# Side-chain swaps in a minibinder against a BclA C-terminal domain

The target is a BclA C-terminal domain-containing protein from Bacillaceae.

Target sequence: MSSSKKRKHDSCCTQPCSCSSSYPKSPPESCPAYGNFFNNTSLVTVLTGTAFPFNMQGPIAGGVSLLNPTTIFIENGGDYRVNFVITDNTVVFGPNPSAFPHLPTVALFLNNVQVLLEQANFGLEITQAEGRGCKPIVGDTILSIPDNSILELRNITTQGPITTIITCDSVGNNVQLSLFKLS

Starting binder: GEIIVKHEKEFKDKLKELVKPLNVEDFSEVKDGEIIISFDEDISEEDYDSYKQLARVFENEIERLKQ

Structure prediction before any mutation:
Amino acid sequence: MSSSKKRKHDSCCTQPCSCSSSYPKSPPESCPAYGNFFNNTSLVTVLTGTAFPFNMQGPIAGGVSLLNPTTIFIENGGDYRVNFVITDNTVVFGPNPSAFPHLPTVALFLNNVQVLLEQANFGLEITQAEGRGCKPIVGDTILSIPDNSILELRNITTQGPITTIITCDSVGNNVQLSLFKLS
Amino acid sequence: GEIIVKHEKEFKDKLKELVKPLNVEDFSEVKDGEIIISFDEDISEEDYDSYKQLARVFENEIERLKQ
């Protein structure tokens, strides 16, 4: 018999999740865990080998937090869906033909190790003929994340004449990452 | 024409390291106390807008160095 209606809420779940199911292969119940992190400033410079910074936090739950501007902490391990968008700025290159082809590439890093699955490396090829602009790099993947992990989105550009990523001059979000636990 | 971005003299070496990977040395130079973006007087409005964005990138980096 539960003796308290007003327990201190120290976790995402105070009771086991229940699912009324007659099937022998029901998926395990899990507590919600999620986070949304973004950067709403313009013209952010991200050198190759360094991580994209977040300056704002949306909804979070279940032990997901931002340790510092570039590093997301995930207390509760599991399989997470991770989505991100960054904006890539070629306007700043001006009429510089030697800036092309522009080959920006980003990757997720889990516990300081690059996630090497083909689904976890994302990039563009931008030729001089496409001109100056603002282009999104979008990623969407599922990661198995251990307990007490850190996650970063990093610029890993090594090809092309310019290895730095500068985000666009826009009033919207120029870096955004969301994740939520599937299991 | 020119766009001049002022900075502190002690930032020069750090600004060179931050700017060098941008491959903009044909039209920009980091000097003591300033970064100069140089261009012909008859540039297009589109090119001028590009140089203005680059100047704002330099301003952002200078502000980070002040912190």

All structures and binding outcomes below are computed, and none is measured.

## Phe27Tyr

The binder's loop residue Phe27 rests against target Asn96. When Phe27Tyr is introduced, the complex is predicted to be tighter, and this candidate becomes the running best.

Tyrosine keeps the Asn96 contact, and binder Leu22 gains one with target Phe93. The hydroxyl makes no hydrogen bond to the target here, so the benefit may come from a better-seated loop.

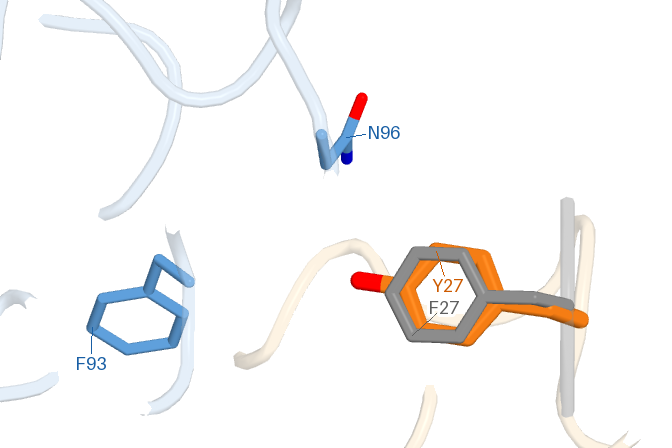
Phe27Tyr near target Phe93 and Asn96, with the old side chain gray, the new one orange and target residues blue. The close-ups each come from a single predicted structure, whose polar contacts are dashed; only those that persist from model to model count as bonds in the text.

## Arg56Lys/Val57Met

In the binder's second helix, Arg56 forms a salt bridge with target Asp169, Val57 touches target Ile166, and both meet target Leu43. The predicted effect of Arg56Lys/Val57Met is a decrease in binding.

Lysine preserves arginine's contacts, but methionine loses Leu43, and binder residues 21 and 23 lose contacts too. Compact valine may fit better, although neither swap is tested alone.

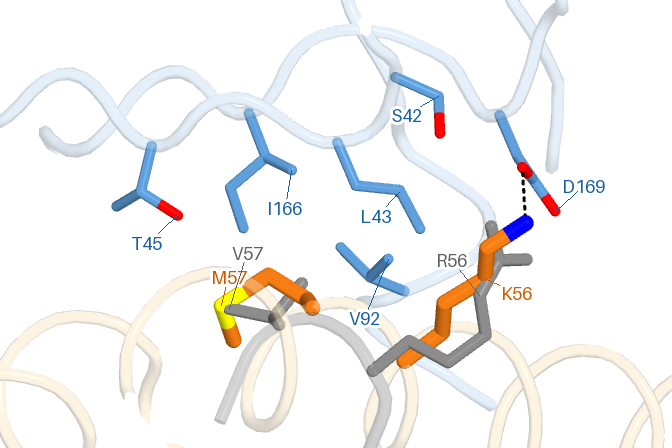
Arg56Lys/Val57Met near target Leu43, Ile166 and Asp169.

## Leu22Ala

Leu22, in the binder's first helix, lies against target Phe93, Thr164 and Ile166. Carrying Leu22Ala, the modelled complex appears far less stable than the running best.

Alanine makes no lasting contact, and the neighboring backbone hydrogen bonds to target Thr164 and Asn96 disappear. Leucine's nonpolar bulk probably anchors this whole stretch.

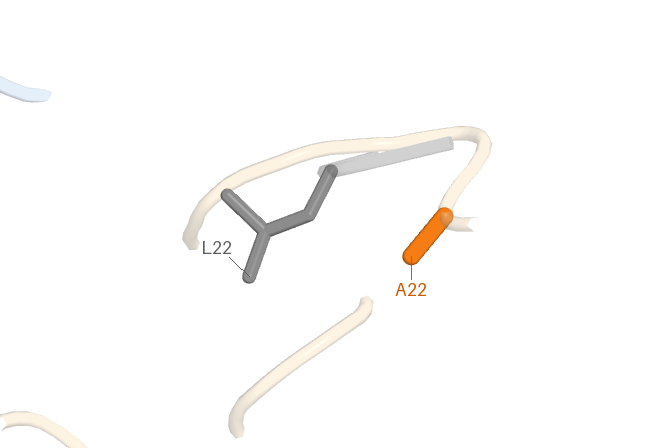
Leu22Ala, with the old binder laid onto the new pose and no target residue close enough to draw.

## Asn23Ser/Asn60Thr

Binder Asn23 touches target Ile162 and hydrogen-bonds through its backbone to target Asn96. In the second helix, Asn60 bonds to the backbone of target Ser42 and Leu43. In the prediction, Asn23Ser/Asn60Thr is a probable wash, and the running best stands.

Serine keeps both contacts, while threonine trades the hydrogen bonds for packing on Leu43. Binder Arg64 gains bonds to target Thr41 and Ser42, but binder Pro21 loses its contacts, so gains and losses may cancel.

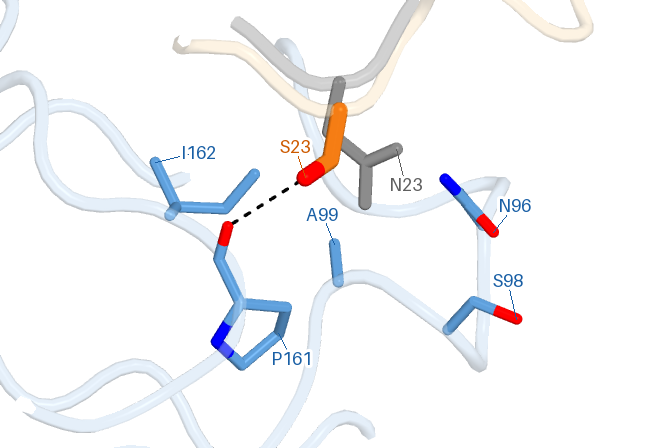
Asn23Ser near target Asn96 and Ile162.

## Asn23Lys

This candidate changes only binder Asn23, the loop residue touching target Asn96 and Ile162. With Asn23Lys introduced, predicted binding is essentially no different, and the swap is not kept.

Lysine retains both contacts and reaches target Pro161, while binder Pro21 loses its bond to target Thr164. The Asn96 bond uses the binder's backbone, which may explain why different side chains serve.

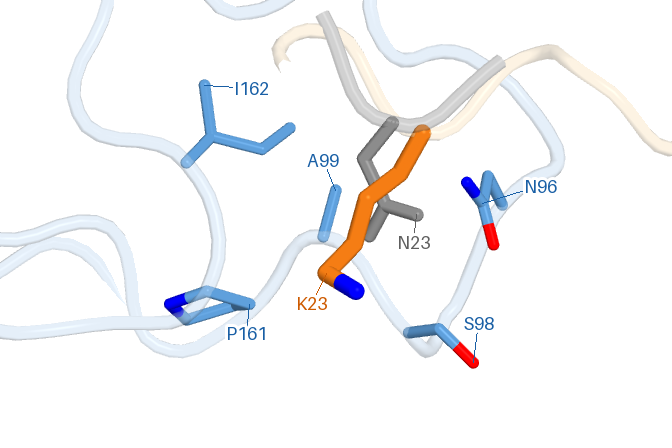
Asn23Lys near target Asn96, Pro161 and Ile162.

## Asp26Lys

Asp26, in the binder's loop, has no persistent contact with the target. The computed change in binding for Asp26Lys is negligible, leaving the running best in place.

Lysine finds no partner either. Reversing a charge probably matters little this far from the target.

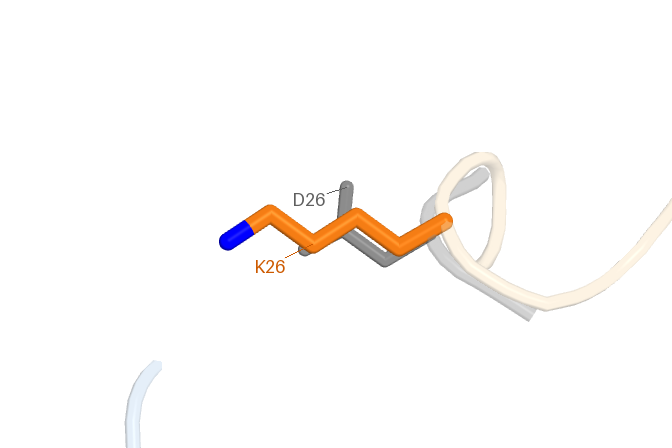
Asp26Lys, with no target residue close enough to draw.

## Pro21Leu/Asn23Gly

Pro21, in the binder's first helix, touches target Leu47 and makes a backbone hydrogen bond to target Thr164. Binder Asn23 contacts target Asn96 and Ile162. Carrying Pro21Leu/Asn23Gly, the modelled complex appears more stable than the running best, and both swaps go forward.

Leucine keeps only the Leu47 contact, and glycine only the Asn96 bond. These losses do not explain the gain. Leucine may suit the helix, or glycine may ease the turn into the loop, but neither can be credited alone.

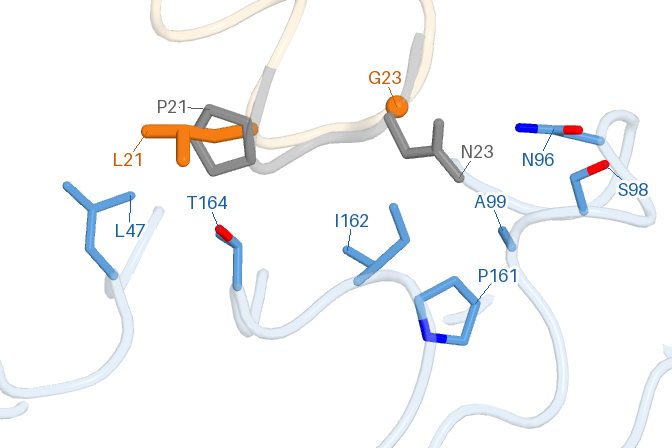
Pro21Leu/Asn23Gly near target Leu47, Asn96, Ile162 and Thr164.

## Val24Phe

The binder's loop residue Val24 makes no steady contact with the target. Val24Phe is computed to be a probable improvement and joins the running best.

The ring reaches target Phe93 and Asn96, apparently filling space that valine leaves empty. Binder Tyr27 now hydrogen-bonds to Asn96, and binder Ser50 and Gln53 pack against target Val92.

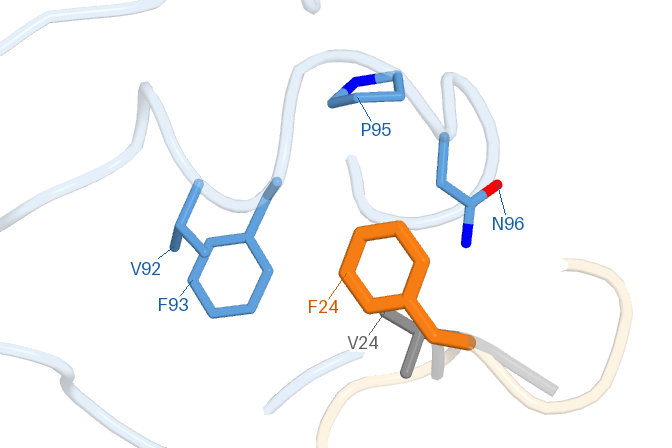
Val24Phe near target Val92, Phe93, Pro95 and Asn96.

## Gly23Leu

Binder Gly23 holds target Asn96 through a backbone hydrogen bond. When Gly23Leu is introduced, the predicted complex is much weaker.

That bond disappears, as do the binder's Tyr27 bond to Asn96 and its Leu22 and Phe24 contacts with target Phe93. Asparagine, serine and lysine all serve in the earlier loop, so size alone is an unlikely cause. The loop may reject a branched nonpolar residue, or may need glycine now that Leu21 and Phe24 are present.

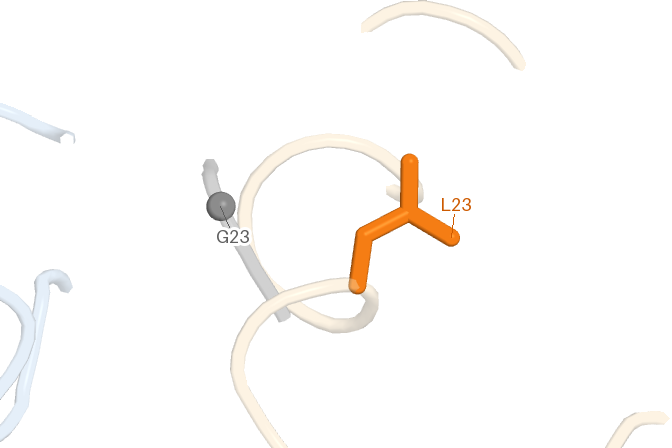
Gly23Leu, with the old binder laid onto the new pose and no target residue close enough to draw.

## Asp47Leu

Asp47, in the binder's second helix, touches target Pro95 and forms a salt bridge with target Arg132. For Asp47Leu, computed binding decreases.

Leucine still meets Pro95 but cannot pair with arginine, the likely cost of the swap. Binder Tyr27 also loses its bond to target Asn96.

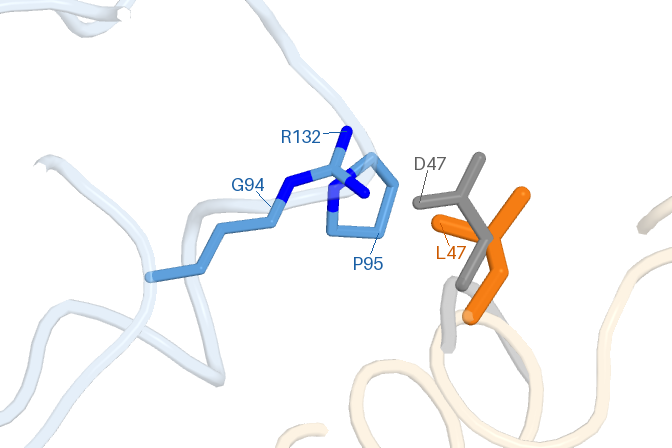
Asp47Leu near target Gly94, Pro95 and Arg132.

## Tyr51Met

One helical turn along, binder Tyr51 lies against target Pro95. Carrying Tyr51Met, the modelled complex appears less stable than the running best.

Methionine keeps that contact, but binder Tyr27 loses its bond to target Asn96. Aromatic rings stack well on proline, and a flexible chain probably offers poorer support.

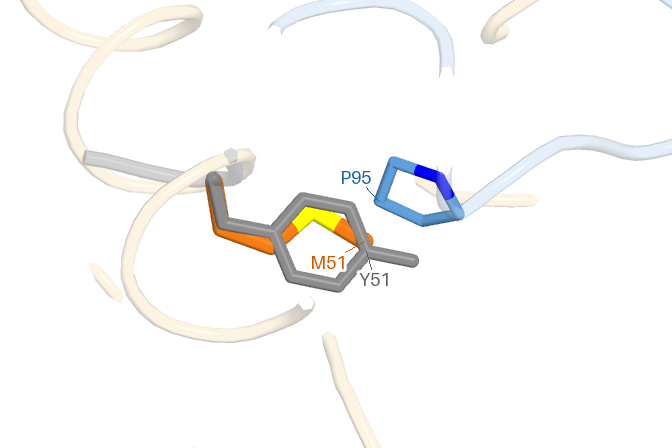
Tyr51Met beside target Pro95.

## Leu18Ile/Tyr27Phe

Leu18, in the binder's first helix, grazes target Thr45, while binder Tyr27 packs against and hydrogen-bonds to target Asn96. The prediction makes Leu18Ile/Tyr27Phe a probable impairment.

Isoleucine has no steady contact, phenylalanine packs without the hydrogen bond, and binder Leu22 leaves target Phe93. Losing the hydroxyl is a plausible cost, consistent with Phe27Tyr, but Leu18Ile may contribute.

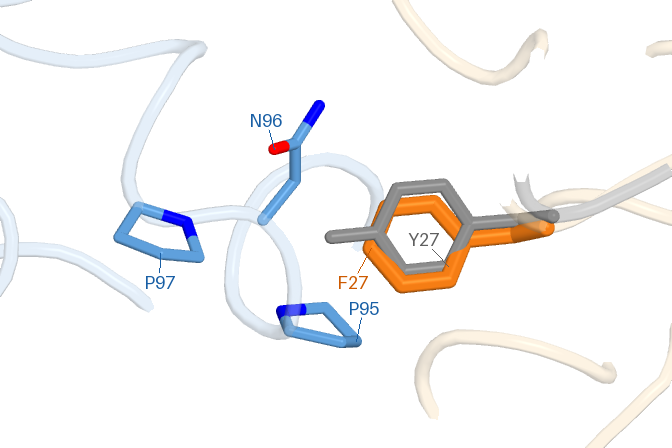
Tyr27Phe near target Pro95, Asn96 and Pro97.

## Tyr27Leu

Here binder Tyr27, with its packing and hydrogen bond to target Asn96, changes alone. When Tyr27Leu is introduced, the complex is predicted to be weaker.

Leucine loses both interactions. Across the residues tried, a ring seems to supply the reach to Asn96, and a hydroxyl a further advantage.

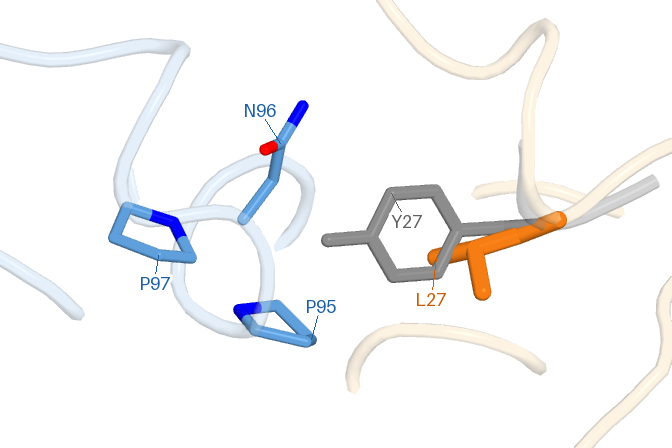
Tyr27Leu near target Pro95, Asn96 and Pro97.

## Phe24Leu

Binder Phe24 rests on target Phe93 and Asn96. The expected result of Phe24Leu is a decrease in binding.

Like valine, leucine makes no lasting contact, and binder Ser50 loses its hold on target Val92 and Arg132. Being nonpolar seems insufficient here without the ring's length and flat face.

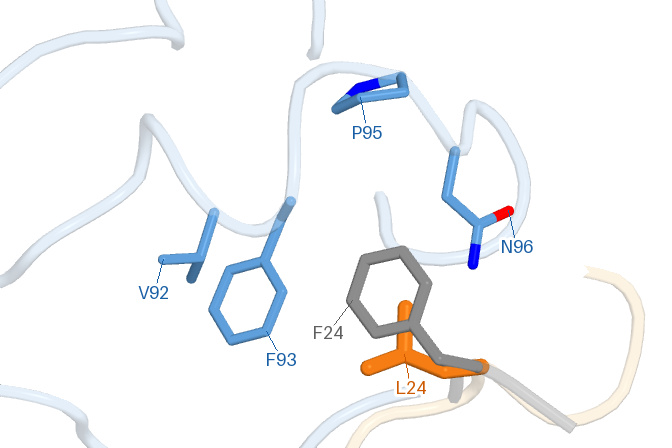
Phe24Leu near target Val92, Phe93, Pro95 and Asn96.

## Leu18Tyr

Binder Leu18 only brushes target Thr45. Carrying Leu18Tyr, the modelled complex appears less stable than the running best.

Tyrosine packs against Thr45 and hydrogen-bonds to it, but the binder's Leu22, Ser50 and Gln53 lose contacts with target Phe93, Val92 and Leu43, respectively. The larger residue may gain its peripheral bond by disturbing more valuable central packing.

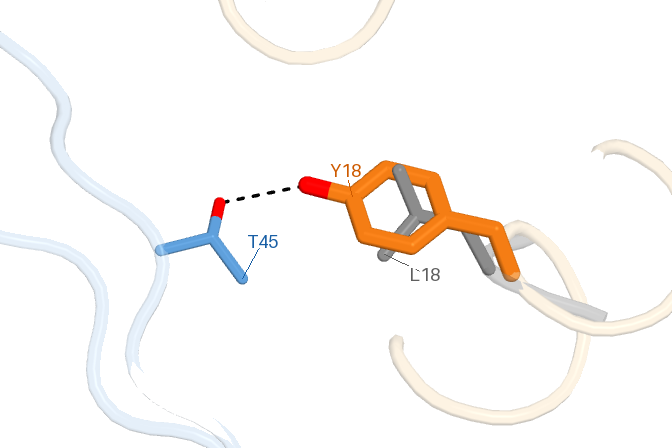
Leu18Tyr beside target Thr45.

## Leu54Arg

Leu54, in the binder's second helix, sits against target Val92. Leu54Arg is, by prediction, a probable impairment, and a large one.

Arginine hydrogen-bonds to the backbone of target Val92 and Phe93, but binder Leu22 loses Phe93, and binder Gly23 and Phe24 lose target Asn96. A long, charged side chain in this nonpolar patch probably displaces the loop.

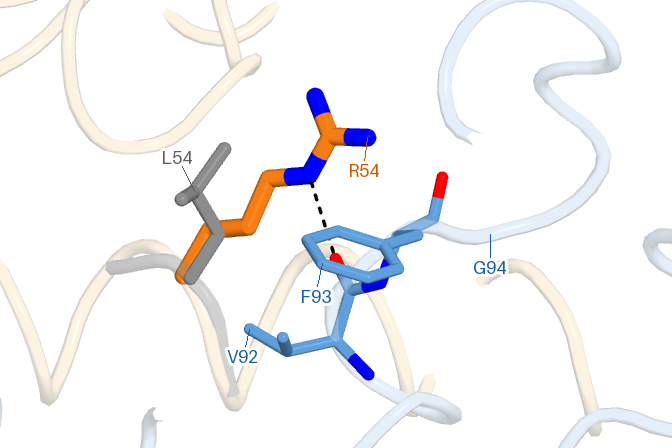
Leu54Arg near target Val92, Phe93 and Gly94.

## Val57Asp

Binder Val57 packs against target Leu43 and Ile166. When Val57Asp is introduced, the predicted complex is far weaker.

No reliable pose emerges, so the new contacts are unknown. Burying a carboxylate between nonpolar side chains would cost it its water without supplying a partner, a likely reason for the result.

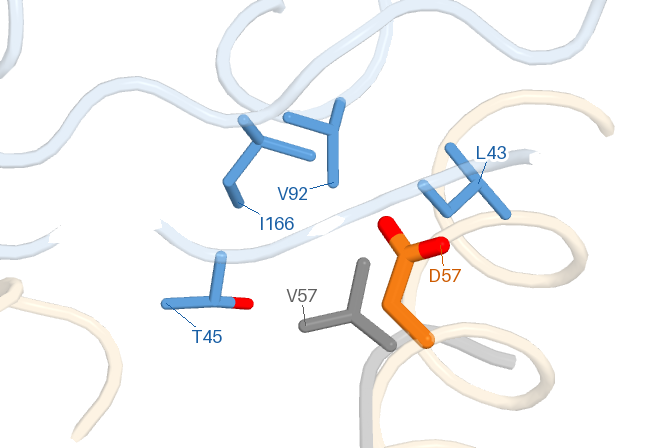
Val57Asp laid onto the earlier design's pose, near target Leu43, Thr45, Val92 and Ile166.

## The final design

The best design overall carries Pro21Leu/Asn23Gly/Val24Phe/Phe27Tyr. It is predicted to bind far better than the starting binder, with a confidently modelled interface.

Final binder: GEIIVKHEKEFKDKLKELVKLLGFEDYSEVKDGEIIISFDEDISEEDYDSYKQLARVFENEIERLKQ

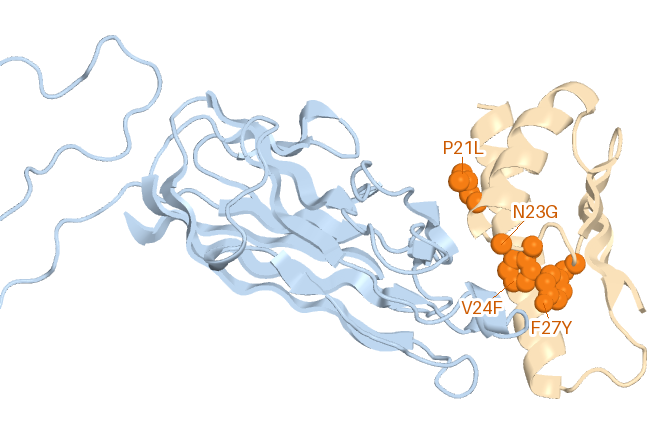
The whole final complex, with the target pale blue, the binder pale orange and side chains that differ from the start as orange spheres.

## What this target wants

The predictions favor a nonpolar center, with binder Leu22, Leu54 and Val57 covering target Leu43, Val92, Phe93 and Ile166. They also favor aromatic rings along the target's Phe93 to Asn96 stretch: binder Phe24, Tyr27 and Tyr51. Binder position 23 should preserve its backbone bond to target Asn96, as glycine does beside Leu21.

Around this center, the predictions favor an acidic residue at binder position 47, facing target Arg132. Binder Glu46, Ser50, Gln53, Arg56 and Asn60 supply further polar contacts, though none is tested alone. Binder position 26 tolerates either charge.

The predictions disfavor charge at binder positions 54 and 57, shrinking Leu22, leucine at 23, tyrosine at 18, and replacing the aromatic rings with aliphatic chains. A new hydrogen bond appears to be a poor trade when it costs central packing.